The target was Protein LURP-one-related 7 from Arabidopsis thaliana.

Target sequence: MADSETPYHPDPEDLRRIPVDLFASKKLPGLSSGDLGFADSSEHLVFILRKSSSSLKSLLDSSGVPLFSISRLHNGVWELHKGDVEKRKDLVLTVKRTSKRFSKTESEVSFAGESSENLVIKGVPFQKSCTIYSQDSIVAQTSLMYKLRQIYVGRSKFRLTIFPGSIDHSLVVAMVAIFLQG

Starting nanobody, numbered sequentially along the chain: ELQLVESGGGLVQAGGSLTVSCAASGFTFDDYAMGWSRQAPGKERELVAGITSGGSTYYADTVKGRFTISRDNAKNTLYLQMNSLKPEDTAMYYCAADSLWGDYGEFDYWGQGTQVTVSG

The predicted pose of the binder on its target:
Amino acid sequence: MADSETPYHPDPEDLRRIPVDLFASKKLPGLSSGDLGFADSSEHLVFILRKSSSSLKSLLDSSGVPLFSISRLHNGVWELHKGDVEKRKDLVLTVKRTSKRFSKTESEVSFAGESSENLVIKGVPFQKSCTIYSQDSIVAQTSLMYKLRQIYVGRSKFRLTIFPGSIDHSLVVAMVAIFLQG
Amino acid sequence: ELQLVESGGGLVQAGGSLTVSCAASGFTFDDYAMGWSRQAPGKERELVAGITSGGSTYYADTVKGRFTISRDNAKNTLYLQMNSLKPEDTAMYYCAADSLWGDYGEFDYWGQGTQVTVSG
């Protein structure tokens, strides 16, 4: 007889061991013209990328509250700061391209402070190809949603898969947004 | 009032070279992804080459090694250098811009096009 005193009940952390998918699109319910939305599988907005002006963009939550500002420096290094583009606060990370060979690009993410390991991003920005590595582990990866039926999509869409780990999803989305521009 | 104006198209012999240009105005050029698309009669528009605001490039397999996209941010100008031209390269060439990153001919803004005709 199976031991019913200890039936398997997944811990919340076990349930979080599955990847989380976000779907990027310029055409989602509740999304303003010119914005890029990251939505869950039910098309509910989770994050919004909005062009502010010049080289500045904001990553917002689903309610439109600014989480981060994204800027590119003259030397091509990208910076991520907390807060609104007009009231930028603490530097969170930088992204610097370390290799470009034909269409393939590699970039390094450096977190502010001394406590974090650098991340590596590899891919082909123009093709929405992006994989974020923490040493040998994959943190997140984009994939194309429109493989065999691409003609139905109209506007560019991609899926971002975030694997279980300690990195905040809003930071992952910000890193992807930076890499695909660079 | 974003404007994209192509120039430099014309008639060229097979095996020849041509540079087309796109003058951009009405926006901060450095912040935009740019691209060249082409459309031959009876065919769908095809993304030929692209360049992100950060300078990463893309080329269609049909032109890789023969075409070079570049941008001069000081002059707000996008270029496409076309070498070893073939009759199959005959098309209307369009400059395109996108404020995020462009994708497979999905650009927000387009120029009027410049005709390239490759004979022989």
């Amino acid at each position: 007889m199976a031991d019913s005193e200890t039936p398997y009940h997944p811990d919340p952390e076990d349930l979080r061991r599955i990847p989380v998918d976000l779907f990027a699109s310029k055409k989602l319910p509740g999304l303003s013209s010119g914005d890029l939305g990251f939505a869950d599988s039910s098309e509910h907005l989770v994050f919004i990328l909005r062009k502010s002006s010049s080289s500045l963009k904001s990553l917002l939550d689903s309610s439109g509250v600014p989480l981060f500002s994204i800027s590119r420096l003259h030397n091509g290094v990208w910076e991520l700061h907390k807060g609104d583009v007009e009231k930028r606060k603490d530097l969170v990370l930088t992204v610097k391209r370390t290799s470009k060979r034909f269409s393939k690009t590699e970039s390094e993410v450096s977190f502010a402070g001394e406590s974090s390991e650098n991340l590596v991003i590899k891919g082909v920005p123009f093709q929405k190809s992006c994989t974020i590595y923490s040493q040998d582990s994959i943190v997140a990866q984009t994939s194309l949603m429109y493989k065999l039926r691409q003609i139905y999509v109209g506007r560019s869409k991609f899926r971002l898969t975030i694997f279980p780990g300690s990195i905040d999803h809003s930071l992952v989305v910000a890193m992807v947004a930076i890499f695909l521009q660079g | 009032e974003l404007q994209l104006v192509e120039s430099g198209g014309g008639l060229v012999q097979a095996g020849g070279s041509l540079t087309v240009s796109c003058a951009a105005s009405g926006f901060t050029f450095d912040d935009y992804a740019m691209g060249w698309s082409r459309q031959a009669p009876g065919k769908e528009r095809e993304l030929v080459a692209g360049i992100t605001s950060g300078g990463s490039t893309y080329y269609a397999d049909t032109v890789k090694g023969r075409f070079t996209i570049s941008r001069d941010n000081a002059k707000n100008t996008l270029y496409l250098q076309m070498n070893s031209l073939k009759p199959e390269d005959t098309a209307m060439y369009y400059c395109a811009a996108d404020s995020l990153w462009g994708d497979y001919g999905e650009f927000d803004y387009w120029g009027q096009g410049t005709q390239v005709t490759v004979s022989g």

Every structure described here, and every gain, loss or lack of change in binding, was computed rather than measured.

## Design 1: Position 53

With glutamate in place of Ser53 in CDR2, the nanobody was predicted to bind about as tightly as before. Both residues made a backbone hydrogen bond to target Arg72. Glutamate gave up serine's hydrogen bond to the backbone of target Gln181 and formed a salt bridge with target Lys51, perhaps an even exchange. The starting sequence remained the incumbent, the best design so far.

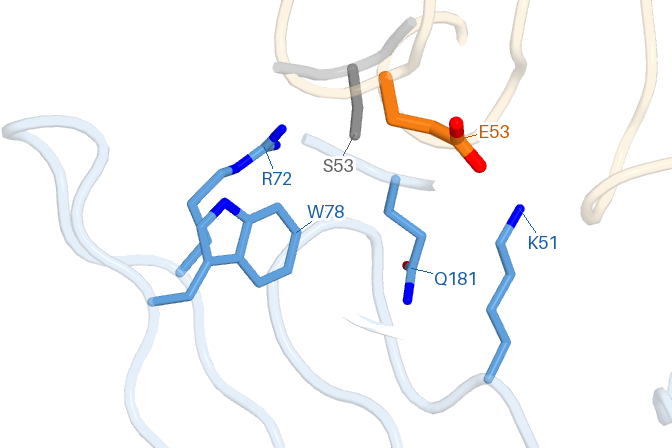
Glutamate (orange) in place of Ser53 (gray), with target Lys51, Arg72, Trp78 and Gln181 in blue. Only one of the repeated predictions is pictured each time, with dashes for its possible hydrogen bonds; the text counts only contacts that most of the models share.

## Design 2: Positions 31, 34 and 56

Isoleucine in place of both Asp31 and Met34 in CDR1, with asparagine in place of Ser56 in CDR2, was computed to be unfavorable. Asp31 had hydrogen-bonded to target Ser55, while Met34 had only grazed target Phe126. Ser56 had rested against target Pro125 and hydrogen-bonded to target Thr105 and Gly182. Disturbing these polar contacts may have been costly, but the variant could not be placed reliably on the target, and no single swap could be blamed.

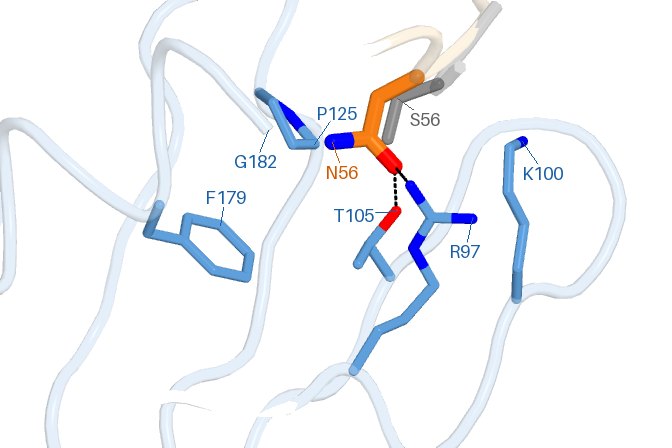
Asparagine in place of Ser56, with target Arg97, Lys100, Thr105, Pro125, Phe179 and Gly182.

## Design 3: Position 100

With tryptophan in place of Leu100 in CDR3, the design was predicted to bind more tightly. Leucine had leaned only on target Lys57. Tryptophan kept that contact, spread across target Leu36, Leu49, Arg50 and Lys51, and hydrogen-bonded to the backbone of target Gly34. Its broad ring probably suited a surface built from leucines and the hydrocarbon stems of basic side chains. This design became the incumbent.

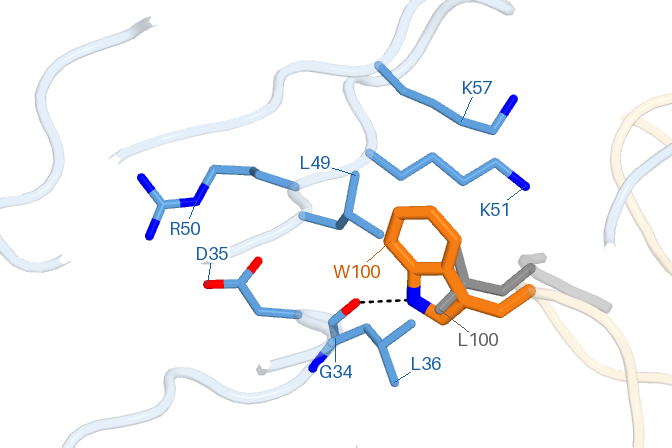
Tryptophan in place of Leu100, with target Gly34, Leu36, Leu49, Arg50, Lys51 and Lys57.

## Design 4: Positions 56, 100, 101 and 104

This design put aspartate in place of Ser56 and, in CDR3, phenylalanine in place of Trp100, glutamine in place of Trp101 and tryptophan in place of Tyr104. It was expected to be a far weaker binder. No dependable model of the complex emerged, leaving only the old contacts as clues. Tyr104 had been peripheral, but Trp101 had nestled among target Leu36, Lys128, Phe158, Ala177, Leu180 and Gln181. Polar glutamine plausibly suited that largely hydrophobic site poorly, although the well-connected Ser56 and Trp100 were removed too.

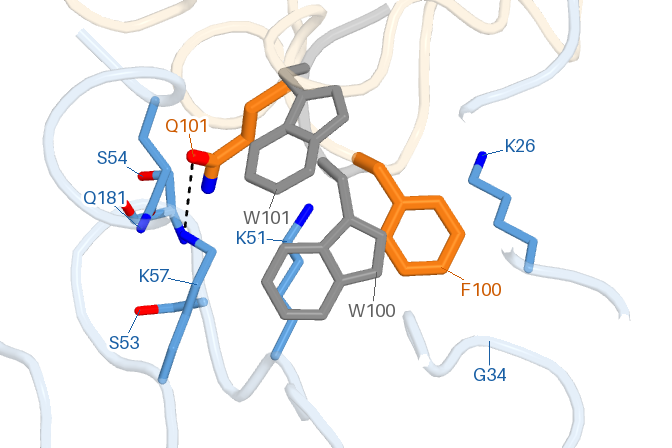
Glutamine in place of Trp101 and phenylalanine in place of Trp100, with target Lys26, Gly34, Lys51, Lys57 and Gln181.

## Design 5: Positions 97, 101, 103, 105 and 106

CDR3 received arginine in place of Ala97, phenylalanine in place of Trp101, glutamate in place of Asp103, serine in place of Gly105 and aspartate in place of Glu106. The combination was computed to be favorable.

Phe101 retained tryptophan's contacts with target Leu36, Lys128 and Gln181, suggesting that a smaller aromatic ring sufficed. Position 103 traded a salt bridge with target Lys128 for a backbone hydrogen bond with target Ser156. Position 106 lost its hold on target Arg155, and positions 97 and 105 had no lasting target contact before or after. Elsewhere, binder Asp31 gained a salt bridge with target Lys51, and binder Ala33 and Thr52 met target Phe126 and Pro125, respectively. These mixed changes singled out no swap as the cause, and all five passed into the new incumbent.

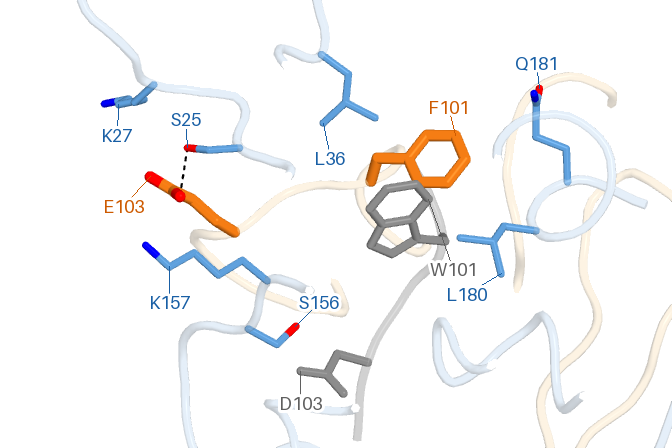
Phenylalanine in place of Trp101 and glutamate in place of Asp103, with the old binder overlaid on the new pose near target Leu36, Ser156, Lys157, Leu180 and Gln181.

## Design 6: Positions 97 and 100

With alanine in place of Arg97 and leucine in place of Trp100, both reversions, the design was predicted to bind more weakly. Position 97 still made no stable contact. Leucine touched target Leu36, Leu49 and Lys57 but lost the packing and backbone hydrogen bond that Trp100 had made with target Lys26, and the binder shifted. Together with Design 3, this pointed to the loss of tryptophan as the likelier cause.

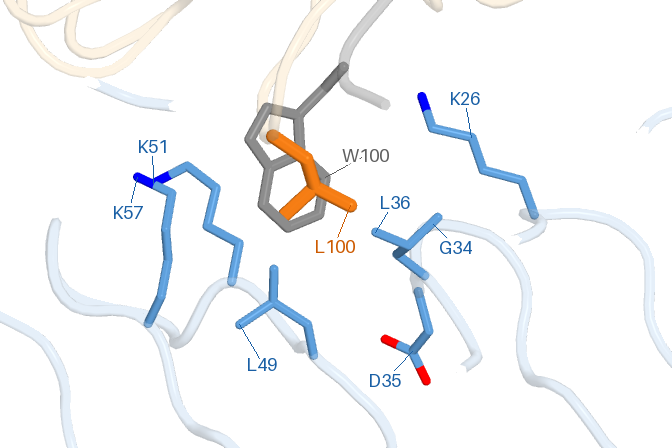
Leucine in place of Trp100, with target Lys26, Leu36, Leu49 and Lys57.

## Design 7: Positions 59 and 100

Phenylalanine in place of Tyr59 in CDR2, with tyrosine in place of Trp100, was computed to be neutral. Phe59 preserved the contact with target Phe102 and the backbone hydrogen bond to target Ser103, neither of which required a hydroxyl. Tyr100 kept the backbone bond to target Lys26 and lay against target Lys51 and Lys57, but left the target's leucines. New contacts from binder Tyr58 and Phe101 may have compensated. The incumbent stood.

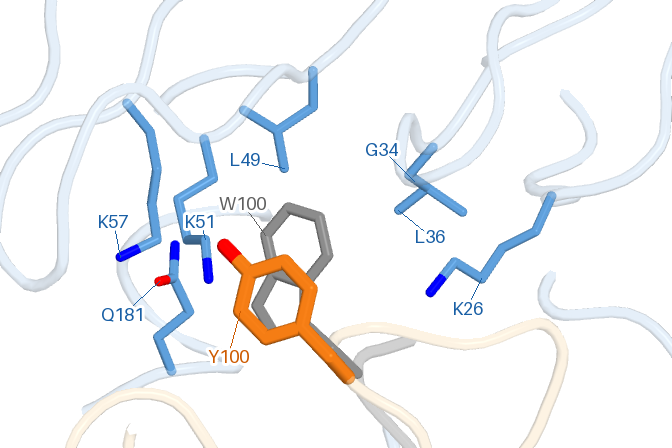
Tyrosine in place of Trp100, with target Lys26, Leu36, Leu49, Lys51 and Lys57.

## Design 8: Positions 97, 99 and 104

A design with alanine in place of Arg97 and leucine in place of both Ser99 and Tyr104, all in CDR3, was expected to be a slightly weaker binder. Leu99 reached target Lys51, whereas serine had lacked a regular partner. Leu104 lost tyrosine's glancing contact with target Ser156, and position 97 stayed unengaged. The binder shifted, losing contacts from its Ala33, Thr52 and Ser56, which may have outweighed the gains in CDR3.

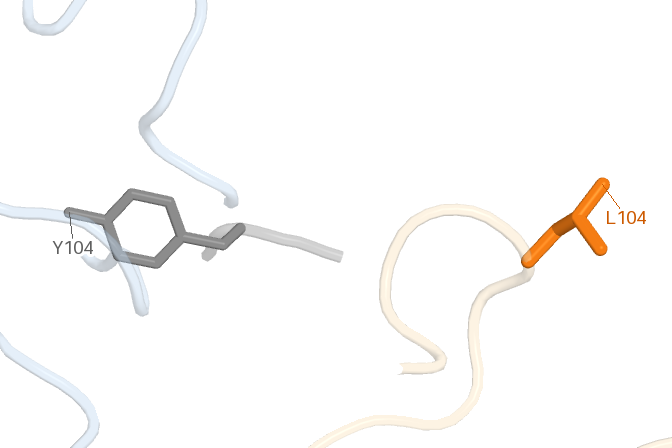
Leucine in place of Tyr104, with the old binder overlaid on the new pose and no target residue near enough to draw.

## Design 9: Position 53

Glutamate in place of Ser53 was tried again, now in the sequence of Design 5, and the result was predicted to bind more tightly. The backbone hydrogen bond to target Arg72 persisted, the bond to target Gln181 disappeared, and no salt bridge formed, so the contacts did not explain the gain. A swap computed as neutral in one background had proved favorable in another, and this design became the incumbent.

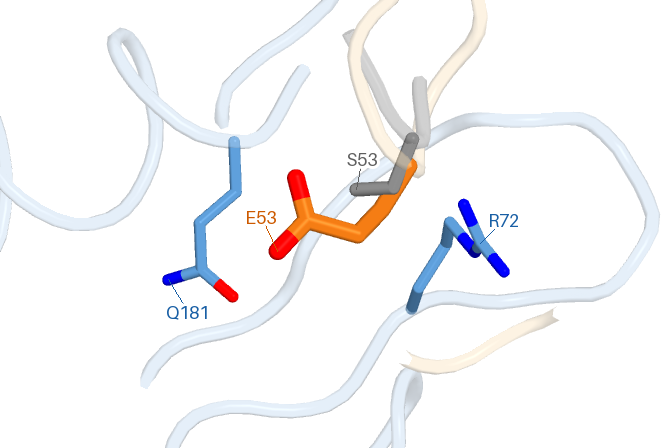
Glutamate in place of Ser53, with target Arg72 and Gln181.

## Design 10: Position 100

Tyrosine in place of Trp100, this time alone, was computed to be strongly unfavorable. Tyrosine lay against target Lys26 and Lys51, without tryptophan's backbone bond to the former or its contact with target Leu36. The binder moved, and CDR2 lost contacts with target Arg97, Phe102 and Thr105. Design 7 had tolerated tyrosine alongside binder Ser53 and Phe59, so its effect apparently depended on the rest of the sequence.

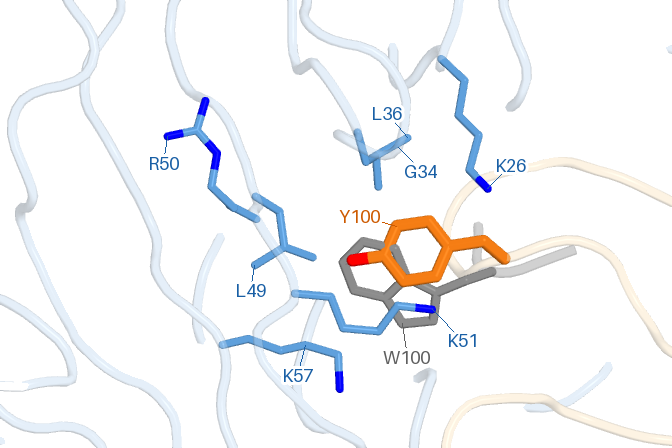
Tyrosine in place of Trp100, with target Lys26, Leu36, Leu49, Arg50 and Lys51.

## Design 11: Positions 97, 99 and 104

With alanine in place of Arg97, glutamine in place of Ser99 and leucine in place of Tyr104, predicted binding was essentially unchanged. Ser99 had only brushed target Lys26, whereas Gln99 rested on target Lys51 and made a backbone hydrogen bond to it. Leu104 skimmed target Phe126 and Gln127, where tyrosine had made no persistent contact, and position 97 remained free. As the binder shifted, its Asp31 and Asp98 gained salt bridges while its Ala33 and Thr52 lost packing, possibly cancelling out. The swaps were not kept.

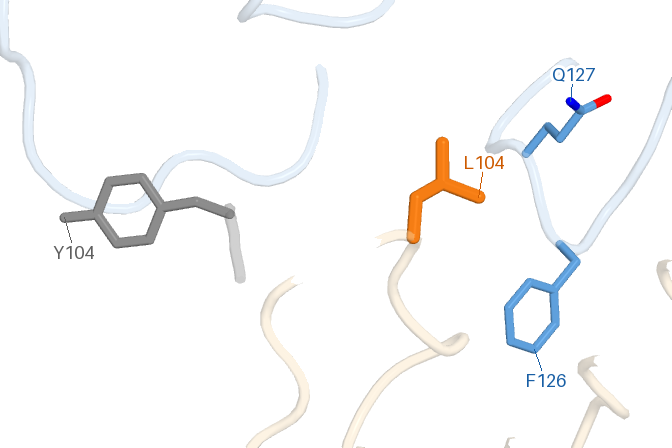
Leucine in place of Tyr104, with the old binder overlaid on the new pose near target Phe126 and Gln127.

## Design 12: Position 102

Glutamine in place of Gly102 in CDR3 was expected to give a weaker binder. Glycine had lightly touched target Lys26 and Lys157, and glutamine made similarly faint contacts with target Phe126, Lys128 and Lys157. Binder Ser56 also lost its backbone-to-backbone bond with target Gly182. Glycine allows backbone angles that other residues resist, so the swap may have strained the loop for little return.

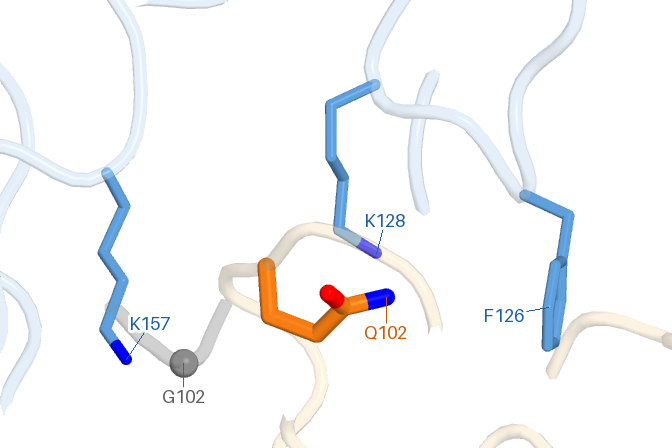
Glutamine in place of Gly102, with the old binder overlaid on the new pose near target Phe126, Lys128 and Lys157.

## Design 13: Position 99

On its own, glutamine in place of Ser99 was computed to be neutral. Serine's marginal contact with target Lys26 vanished and glutamine found no consistent partner, suggesting that this side chain contributed little. Contacts elsewhere were both gained and lost, and the incumbent was retained.

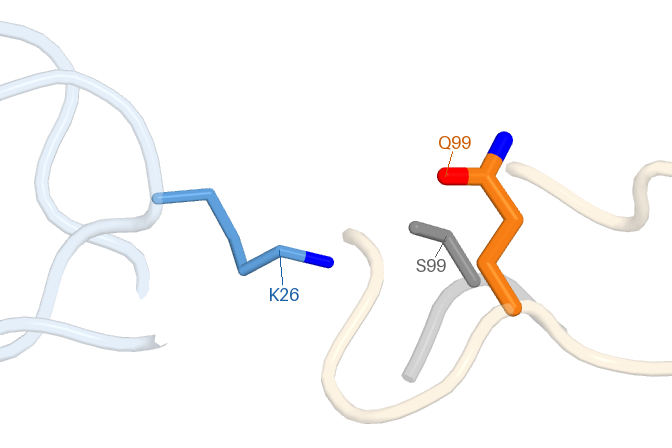
Glutamine in place of Ser99, with target Lys26.

## Design 14: Position 104

With tryptophan in place of Tyr104, the design was predicted to bind about as tightly as the incumbent. Tyrosine had made no lasting contact, while tryptophan reached target Gln127, Lys128, Leu144 and Lys147. Binder Glu44 also gained a salt bridge with target Arg149, although binder Ser56 lost its backbone-to-backbone bond with target Gly182. The added contacts brought no clear computed benefit, and the swap was dropped.

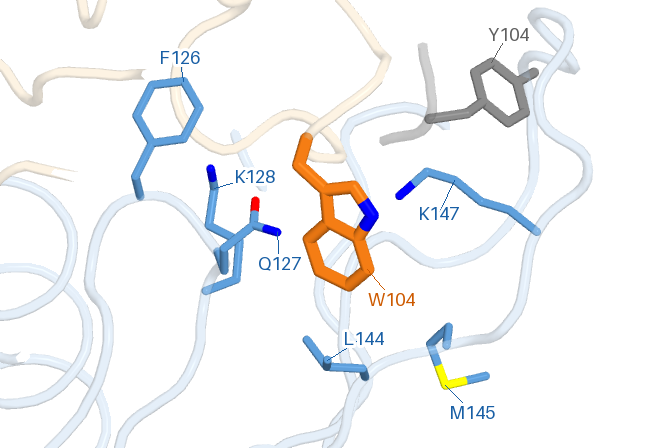
Tryptophan in place of Tyr104, with target Gln127, Lys128, Leu144 and Lys147.

## What the predictions favored

Design 9 was the best overall and was predicted to bind far more tightly than the starting nanobody. It carried Glu53, Arg97, Trp100, Phe101, Glu103, Ser105 and Asp106.

Final sequence: ELQLVESGGGLVQAGGSLTVSCAASGFTFDDYAMGWSRQAPGKERELVAGITEGGSTYYADTVKGRFTISRDNAKNTLYLQMNSLKPEDTAMYYCARDSWFGEYSDFDYWGQGTQVTVSG

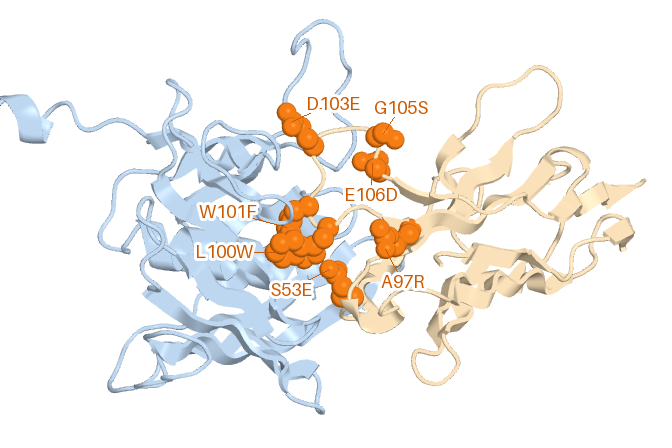
The final complex, with the target in pale blue, the binder in pale orange and side chains that differ from the start as orange spheres.

In the modelled complex, CDR2 carried much of the interface. Binder residues 52 to 59 hydrogen-bonded, often through their backbone, to target Arg72, Arg97, Lys100, Phe102, Ser103, Thr105, Gln181 and Gly182. Binder Ala33, Leu47, Thr52, Tyr58 and Phe107 surrounded target Phe126, while the binder's acidic Asp98 and Asp106 engaged target Arg155. Most of these positions were never varied, so their importance was inferred from structure.

The predictions favored aromatic side chains against target Leu36 and Leu49: tryptophan at binder position 100, with phenylalanine serving at 101. They also favored glycine at 102 and, once CDR3 had been remodelled, glutamate at 53. Larger residues at 99 or 104 offered no evident advantage. The predictions argued against shrinking Trp100 or giving Gly102 a long side chain and, less firmly because the swaps came in groups, against making position 101 polar or replacing the small, hydrogen-bonding Ser56.